Engineer: The target is a putative DNA-binding protein from Actinomycetes: MQESTRGNVRNPACPGRELFDLVTARWAALVLVDLMDGPQRWSELRRSAGGVSDKMLAQTLRDLEAGGLITRTVHTSRPPTVQYALTDLARDATPALQHLQNWAEEHTHDYDHHRRTHTTHPKP

The starting design is a 66-residue minibinder: SIEAELLRLLAFLQGHLAKLQETLRQTRDGGIRDNLQDRIGYTQRNIAQTKQNIVDERARQAAAAQ

Modelled complex:
Amino acid sequence: MQESTRGNVRNPACPGRELFDLVTARWAALVLVDLMDGPQRWSELRRSAGGVSDKMLAQTLRDLEAGGLITRTVHTSRPPTVQYALTDLARDATPALQHLQNWAEEHTHDYDHHRRTHTTHPKP
Amino acid sequence: SIEAELLRLLAFLQGHLAKLQETLRQTRDGGIRDNLQDRIGYTQRNIAQTKQNIVDERARQAAAAQ
Repeated sequence: MQESTRGNVRNPACPGRELFDLVTARWAALVLVDLMDGPQRWSELRRSAGGVSDKMLAQTLRDLEAGGLITRTVHTSRPPTVQYALTDLARDATPALQHLQNWAEEHTHDYDHHRRTHTTHPKP
Repeated sequence: SIEAELLRLLAFLQGHLAKLQETLRQTRDGGIRDNLQDRIGYTQRNIAQTKQNIVDERARQAAAAQ
């Protein structure tokens, strides 16, 4: 069960720290959760990752591919199509990312209420 | 193997679909429901494609064994 060498994400020099930072990055986490649905095209990812610029989405996909978390496949149809898919490594992580996303969505009202009572609110 | 990878993907997608469908039954917000329906559609498409890829891979293996 625990036969592989374990990293330490608390150590900034650990490669596992880079992996943790990559999968939890703002746009990366959203993209990885979207890809739980299976392979998707650029336009599908752009639509689902609301508010991301084309430049930031492209950079995110490059970083994820370089990190071994997604694959990019170019189909030679006309016009050529590109699809992105999770690797096995990334699929192992996505349930945890989905759970965190669900937690944030379920607590949106409580968070908004708290924020309204504790931020730039004028004092009497 | 290729077949083993496809079977792992299929199992992942089927589990994911079941969770999406359960979440849809429990969700009333229209925007969230629309997103869930899109994701269900993508997942169903990819399940169908993965099942076909498994059939094709088994046929390829059977032909190669002759």

Where does it sit?

Analyst: On a mostly helical site, where target M36 and R91 offer packing surface and target D37, E44 and D88 carry negative charge. All structures and outcomes here are computed predictions, judged at the interface, rather than measurements.

Engineer: The first mutant is R8E+L20G, in binder helix 1. R8 forms a salt bridge with target D88, and L20 grazes target D37. Is predicted affinity enhanced?

Analyst: No, greatly diminished, with no reliable pose. Glutamate may repel target D88 and glycine may loosen the helix, but their effects aren't separated.

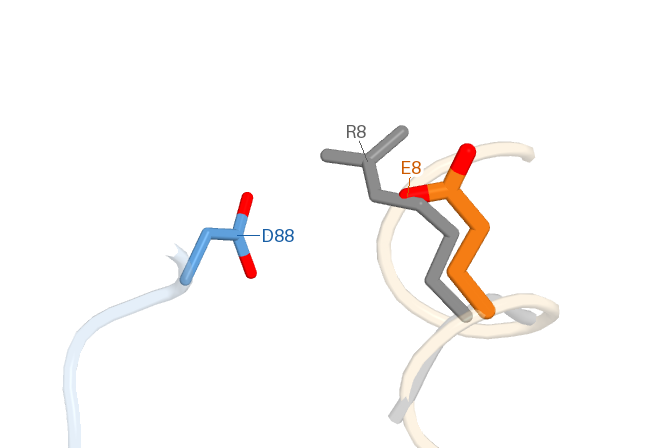
R8E overlaid on the starting pose near target D88, with the old side chain gray, the new orange and target residues blue. The close-ups each come from a single predicted structure, whose polar contacts are dashed; a bond that most other predictions lack is treated as absent in the text.

Engineer: In helix 2, binder R39 pairs with target D37 and hydrogen-bonds to target V33's backbone, while binder Y42 rests against target E44. Does R39T+Y42R reduce the modelled hold?

Analyst: Yes, it is reduced, and placement becomes uncertain. Threonine probably cannot replace arginine's reach and charge, though Y42R may contribute.

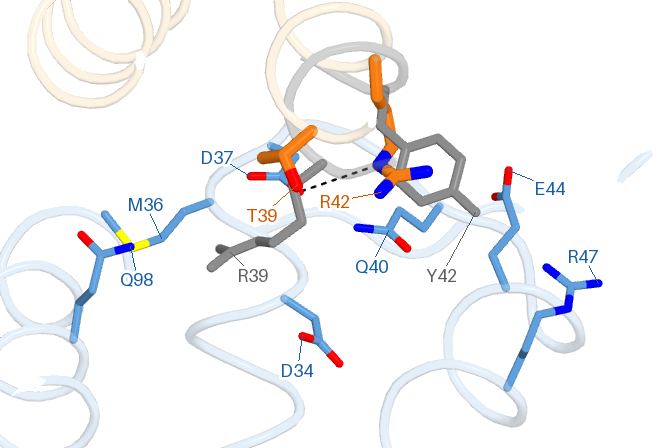
R39T+Y42R with target D37, Q40 and E44.

Engineer: Binder F12, in helix 1, lies against target M36 and R91. Weaker or stronger with F12M?

Analyst: Much weaker in prediction, with no dependable pose. Flexible methionine is probably a poor substitute for a flat ring.

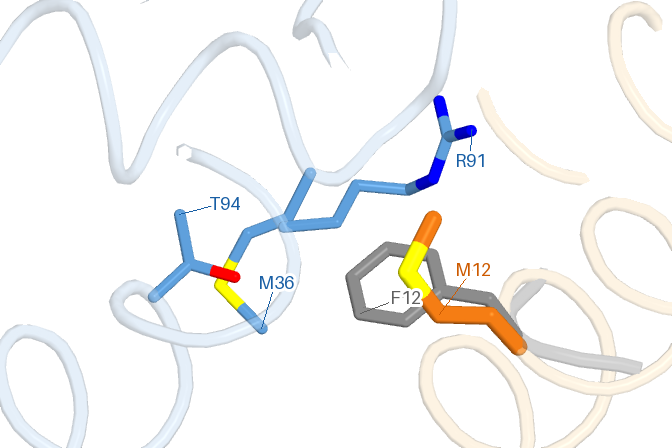
F12M overlaid on the starting pose near target M36 and R91.

Engineer: F12M+R45G also removes helix 2's salt bridge to target E44. Is predicted affinity enhanced?

Analyst: No, sharply diminished, and the pose is unresolved. F12M already does that alone, so R45G's effect is unclear.

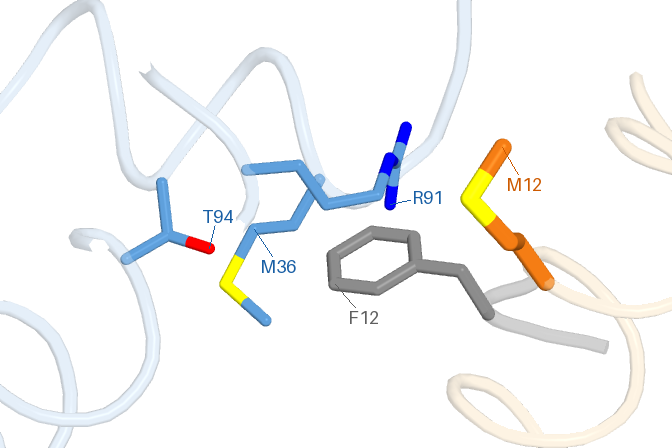
F12M with target M36, R91 and T94.

Engineer: R39S+Y42Q changes the residues facing target D37 and E44. Does it reduce the hold?

Analyst: Yes, the predicted hold drops, without a trustworthy pose. Both replacements are polar, but neither offers the positive charge this acidic patch seems to favor.

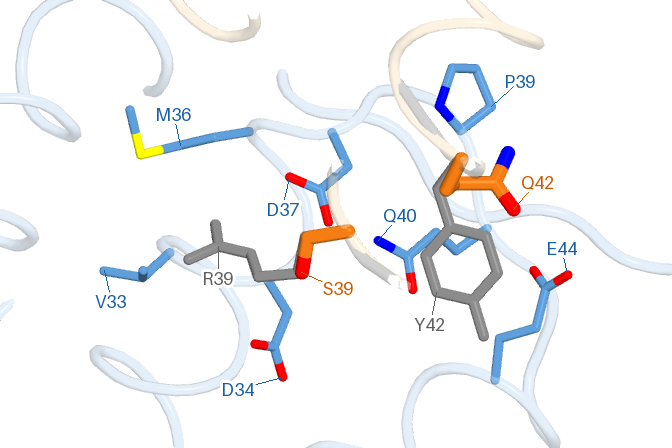
R39S+Y42Q overlaid on the starting pose near target V33, D37 and E44.

Engineer: F12Y adds a hydroxyl to the ring against target M36 and R91. Weaker or stronger?

Analyst: Weaker, as modelled, with uncertain placement. Burying that hydroxyl may be costly.

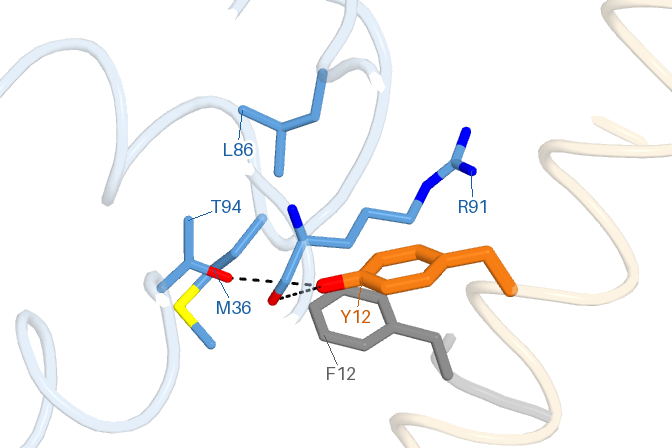
F12Y with target M36, L86 and R91.

Engineer: R39N alone replaces the arginine contacting target V33 and D37. Is predicted affinity enhanced?

Analyst: No, greatly diminished, with no reliable pose. This isolates position 39, where asparagine probably lacks both the length and the charge required.

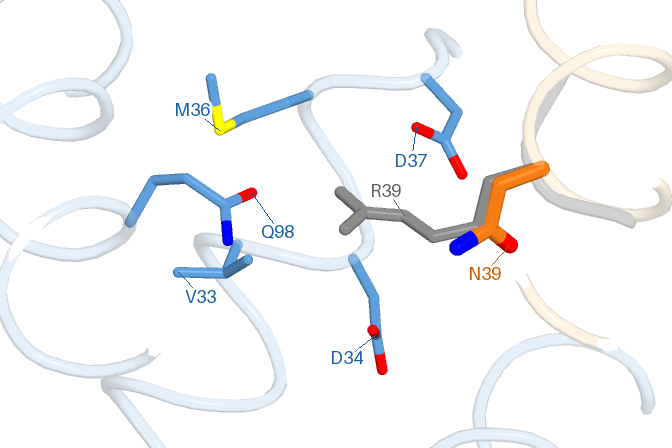
R39N overlaid on the starting pose near target V33 and D37.

Engineer: Binder T23, in helix 1, has no consistent target contact. Does T23R reduce the hold?

Analyst: No, the predicted hold becomes much firmer. R23 forms salt bridges with target E105 and E106, and leans on and hydrogen-bonds to target N102. That likely outweighs binder N46's lost hydrogen bond to target P39's backbone. This mutant replaces the start as the working design.

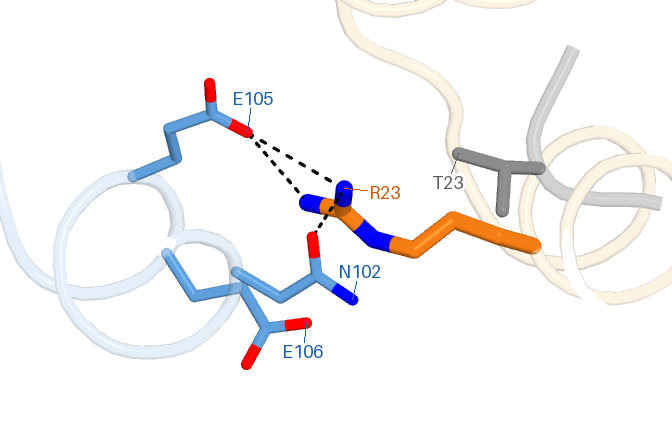
T23R with target N102, E105 and E106.

Engineer: Binder H16, in helix 1, touches target M36 and hydrogen-bonds to target D37. Binder R39 now also bonds to target Q98. Weaker or stronger with H16N+R39S?

Analyst: Far weaker in prediction, with the pose unresolved. Shortening two partners of target D37 together probably dismantles that polar network.

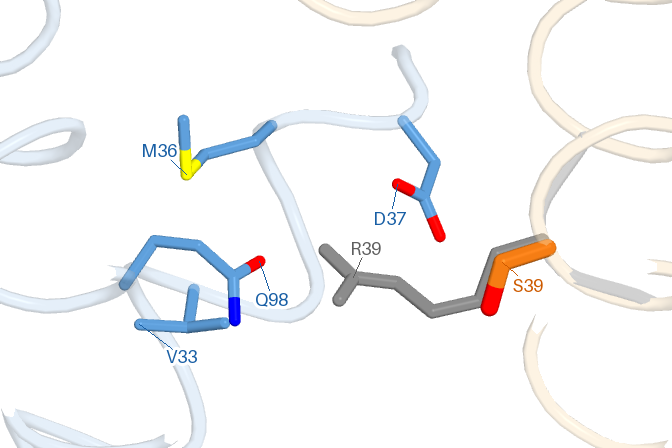
R39S overlaid on the earlier pose near target V33, D37 and Q98.

Engineer: R39K+T43V changes that arginine and a helix 2 threonine that brushes target D37. Is predicted affinity enhanced?

Analyst: No, diminished. K39 keeps the salt bridge and V43 meets target D37, but the hydrogen bonds to target V33 and Q98 disappear. Binder R23 and N46 also lose packing against target N102 and G38, respectively. Charge alone seems insufficient, though T43V may share the blame.

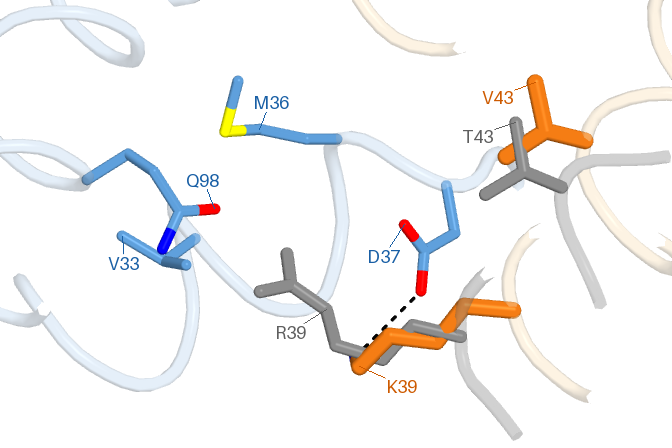
R39K+T43V with target V33, D37 and Q98.

Engineer: In this working design, F12 contacts target M36, L86 and R91. Does F12Y reduce the hold here?

Analyst: Yes, the computed hold falls steeply. Y12 keeps only target R91, which binder L9 stops touching. The hydroxyl probably displaces the ring from its nonpolar seat.

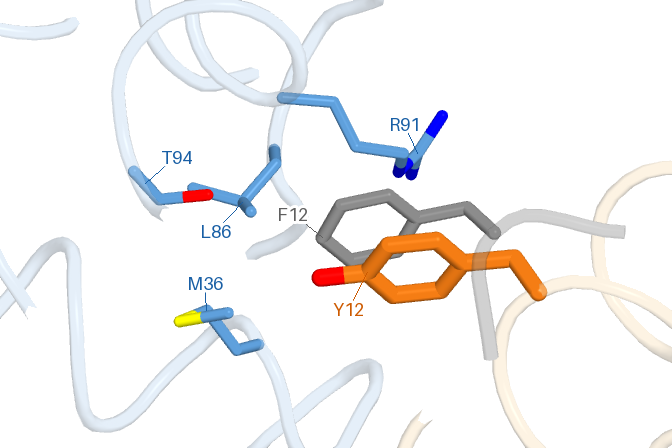
F12Y with target M36, L86 and R91.

Engineer: Binder N46, in helix 2, touches target G38 and bonds to the backbone of target D37, binder H16's partner. Weaker or stronger with H16M+N46G?

Analyst: Much weaker, as modelled, with no dependable placement. Losing both hydrogen-bonding side chains is a plausible cause.

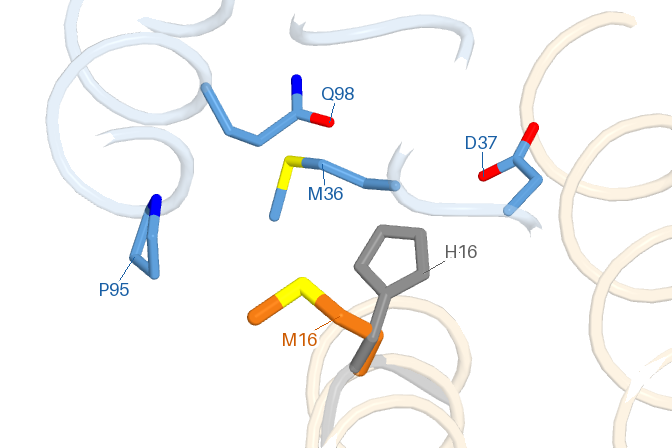
H16M overlaid on the earlier pose near target M36 and D37.

Engineer: F12W+I32R enlarges the ring against target M36 and changes a helix 2 residue skimming target E105. Is predicted affinity enhanced?

Analyst: No, greatly diminished, and the pose is uncertain. Tryptophan may be too bulky, although its effect isn't isolated.

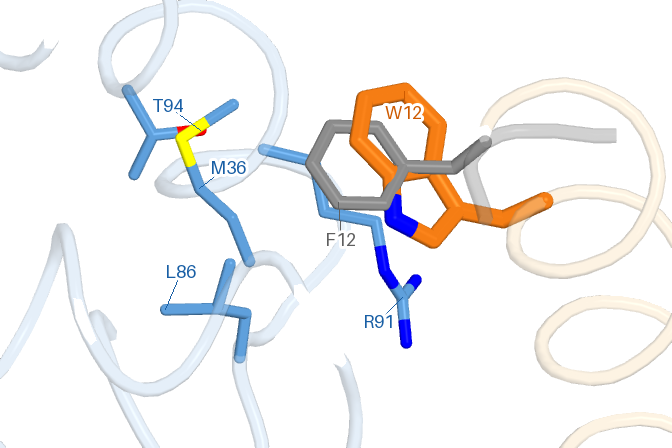
F12W with target M36, L86 and R91.

Engineer: H16Y+A18Q changes the histidine beside target M36 and D37, plus a helix 1 alanine without lasting contacts. Does it reduce the hold?

Analyst: Yes, severely in prediction, leaving no reliable pose. Tyrosine may not fit histidine's bonding geometry, but A18Q could contribute.

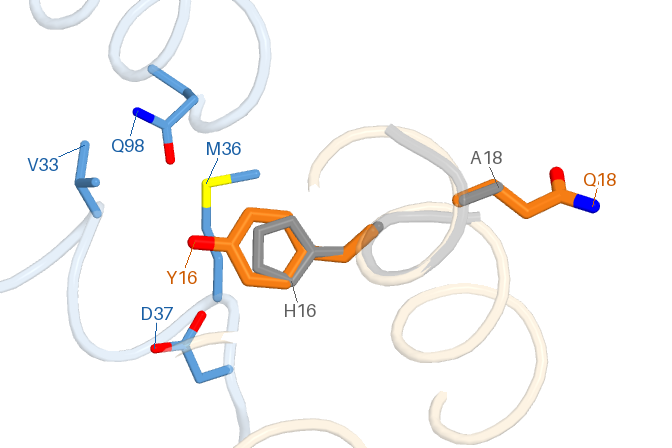
H16Y+A18Q overlaid on the earlier pose near target M36 and D37.

Engineer: Binder L9 and F12 both lean on target R91. Weaker or stronger with L9V+F12V?

Analyst: Far weaker, as computed, with placement unresolved. Valines probably leave gaps, and they suit helices less well.

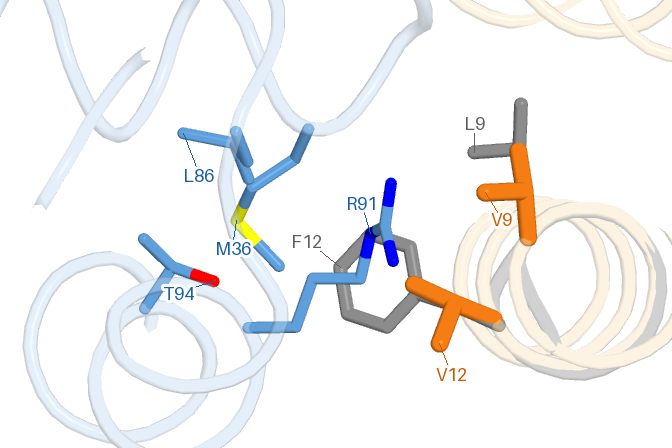
L9V+F12V overlaid on the earlier pose near target M36, L86 and R91.

Engineer: Binder R23 engages target N102, E105 and E106. Binder Y42 now touches target D37, Q40 and E44, hydrogen-bonding to E44 and the P39 backbone. Does R23Y+Y42I enhance predicted affinity?

Analyst: Yes, it is enhanced. Y23 only grazes target N102, I42 rests against target D37 and Q40, and binder N46 regains its bond to target P39. Isoleucine may let helix 2 settle better, but with the salt bridges gone, the contacts don't readily explain the gain. Both replacements enter the working design.

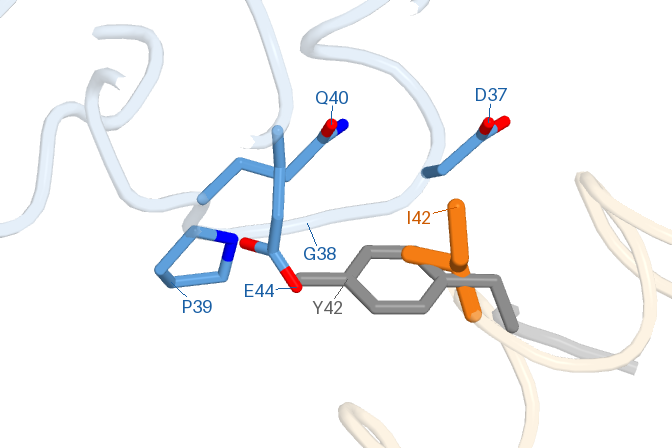
Y42I with target D37, P39, Q40 and E44.

Engineer: Y23R+D38F restores arginine near target N102 and replaces a helix 2 aspartate with no regular contact. Does it reduce the hold?

Analyst: No, the modelled hold becomes firmer. R23 pairs with target E105, and F38 lies against target E44 and R47. Binder H16 and T43 gain packing with target D37, as does binder I42 with target E44, while contacts with target L86 and Q98 lapse. Charge pairing and added packing may both help, and both replacements are kept.

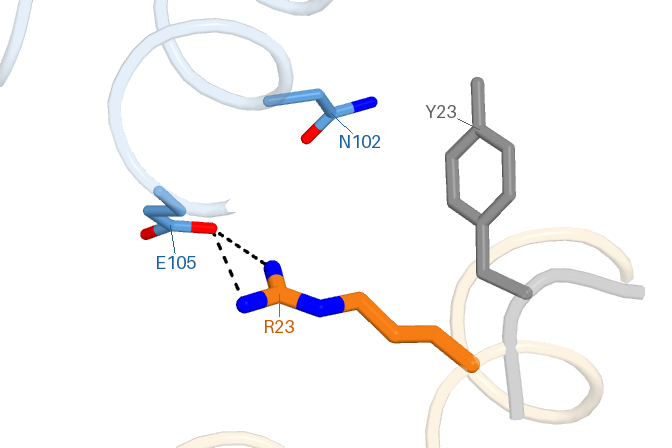
Y23R with target N102 and E105.

Engineer: Binder L20 only brushes target D37. Weaker or stronger with L20F?

Analyst: Weaker in prediction, although F20 now presses against target D37. The contacts don't explain this; perhaps the ring crowds a carboxylate that needs polar partners.

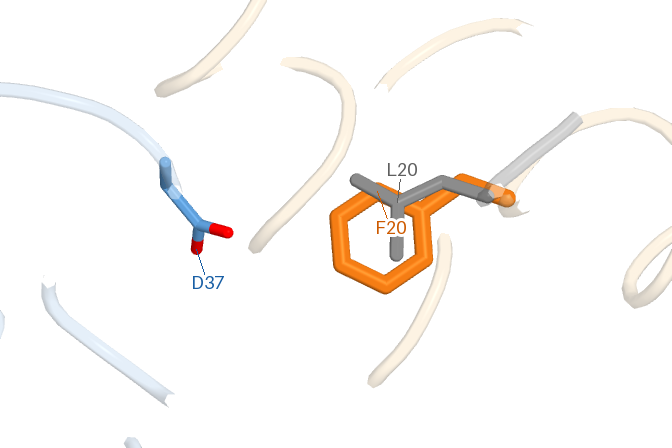
L20F with target D37.

Engineer: Binder R39 still contacts target V33 and D37. Does R39Y enhance predicted affinity?

Analyst: No, it is greatly diminished, with no trustworthy pose. The likely reason is that neutral tyrosine cannot form the salt bridge.

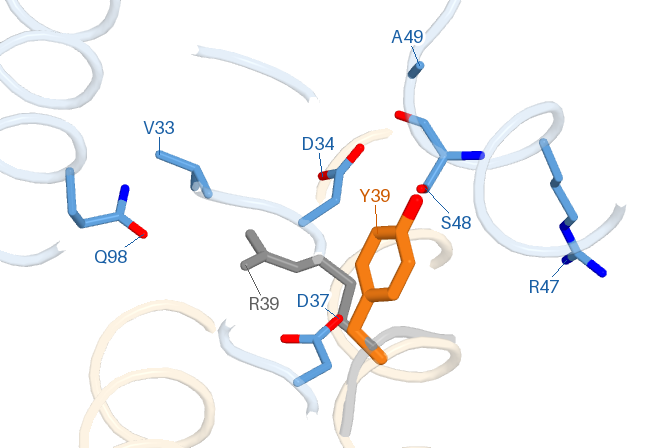
R39Y overlaid on the earlier pose near target V33, D34 and D37.

Engineer: Which design ranks highest overall?

Analyst: The start with T23R+D38F+Y42I, which has a confidently modelled interface and is predicted to bind far better: SIEAELLRLLAFLQGHLAKLQERLRQTRDGGIRDNLQFRIGITQRNIAQTKQNIVDERARQAAAAQ

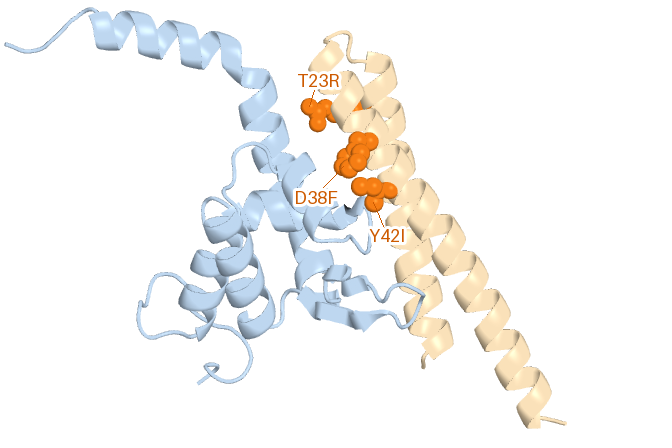
The final complex, with the target pale blue, the binder pale orange and side chains differing from the start as orange spheres.

Engineer: What does this target want from a binder?

Analyst: The predictions most clearly favor phenylalanine at binder position 12, against target M36 and R91, and arginine at 39, reaching target D37 and the V33 backbone. Arginine at 23, facing target E105, is much preferred to threonine.

With less certainty, since these positions change only in pairs, they favor histidine at 16 bonding to target D37, and nonpolar F38 and I42 near target E44. The best design also keeps binder R8 and R45 paired with target D88 and E44, and binder N46 bonded to the target's backbone.

They disfavor a smaller or more polar side chain at 12, and possibly a larger one, along with a neutral residue at 39 or phenylalanine at 20. Even close substitutes, such as tyrosine at 12, lower predicted affinity.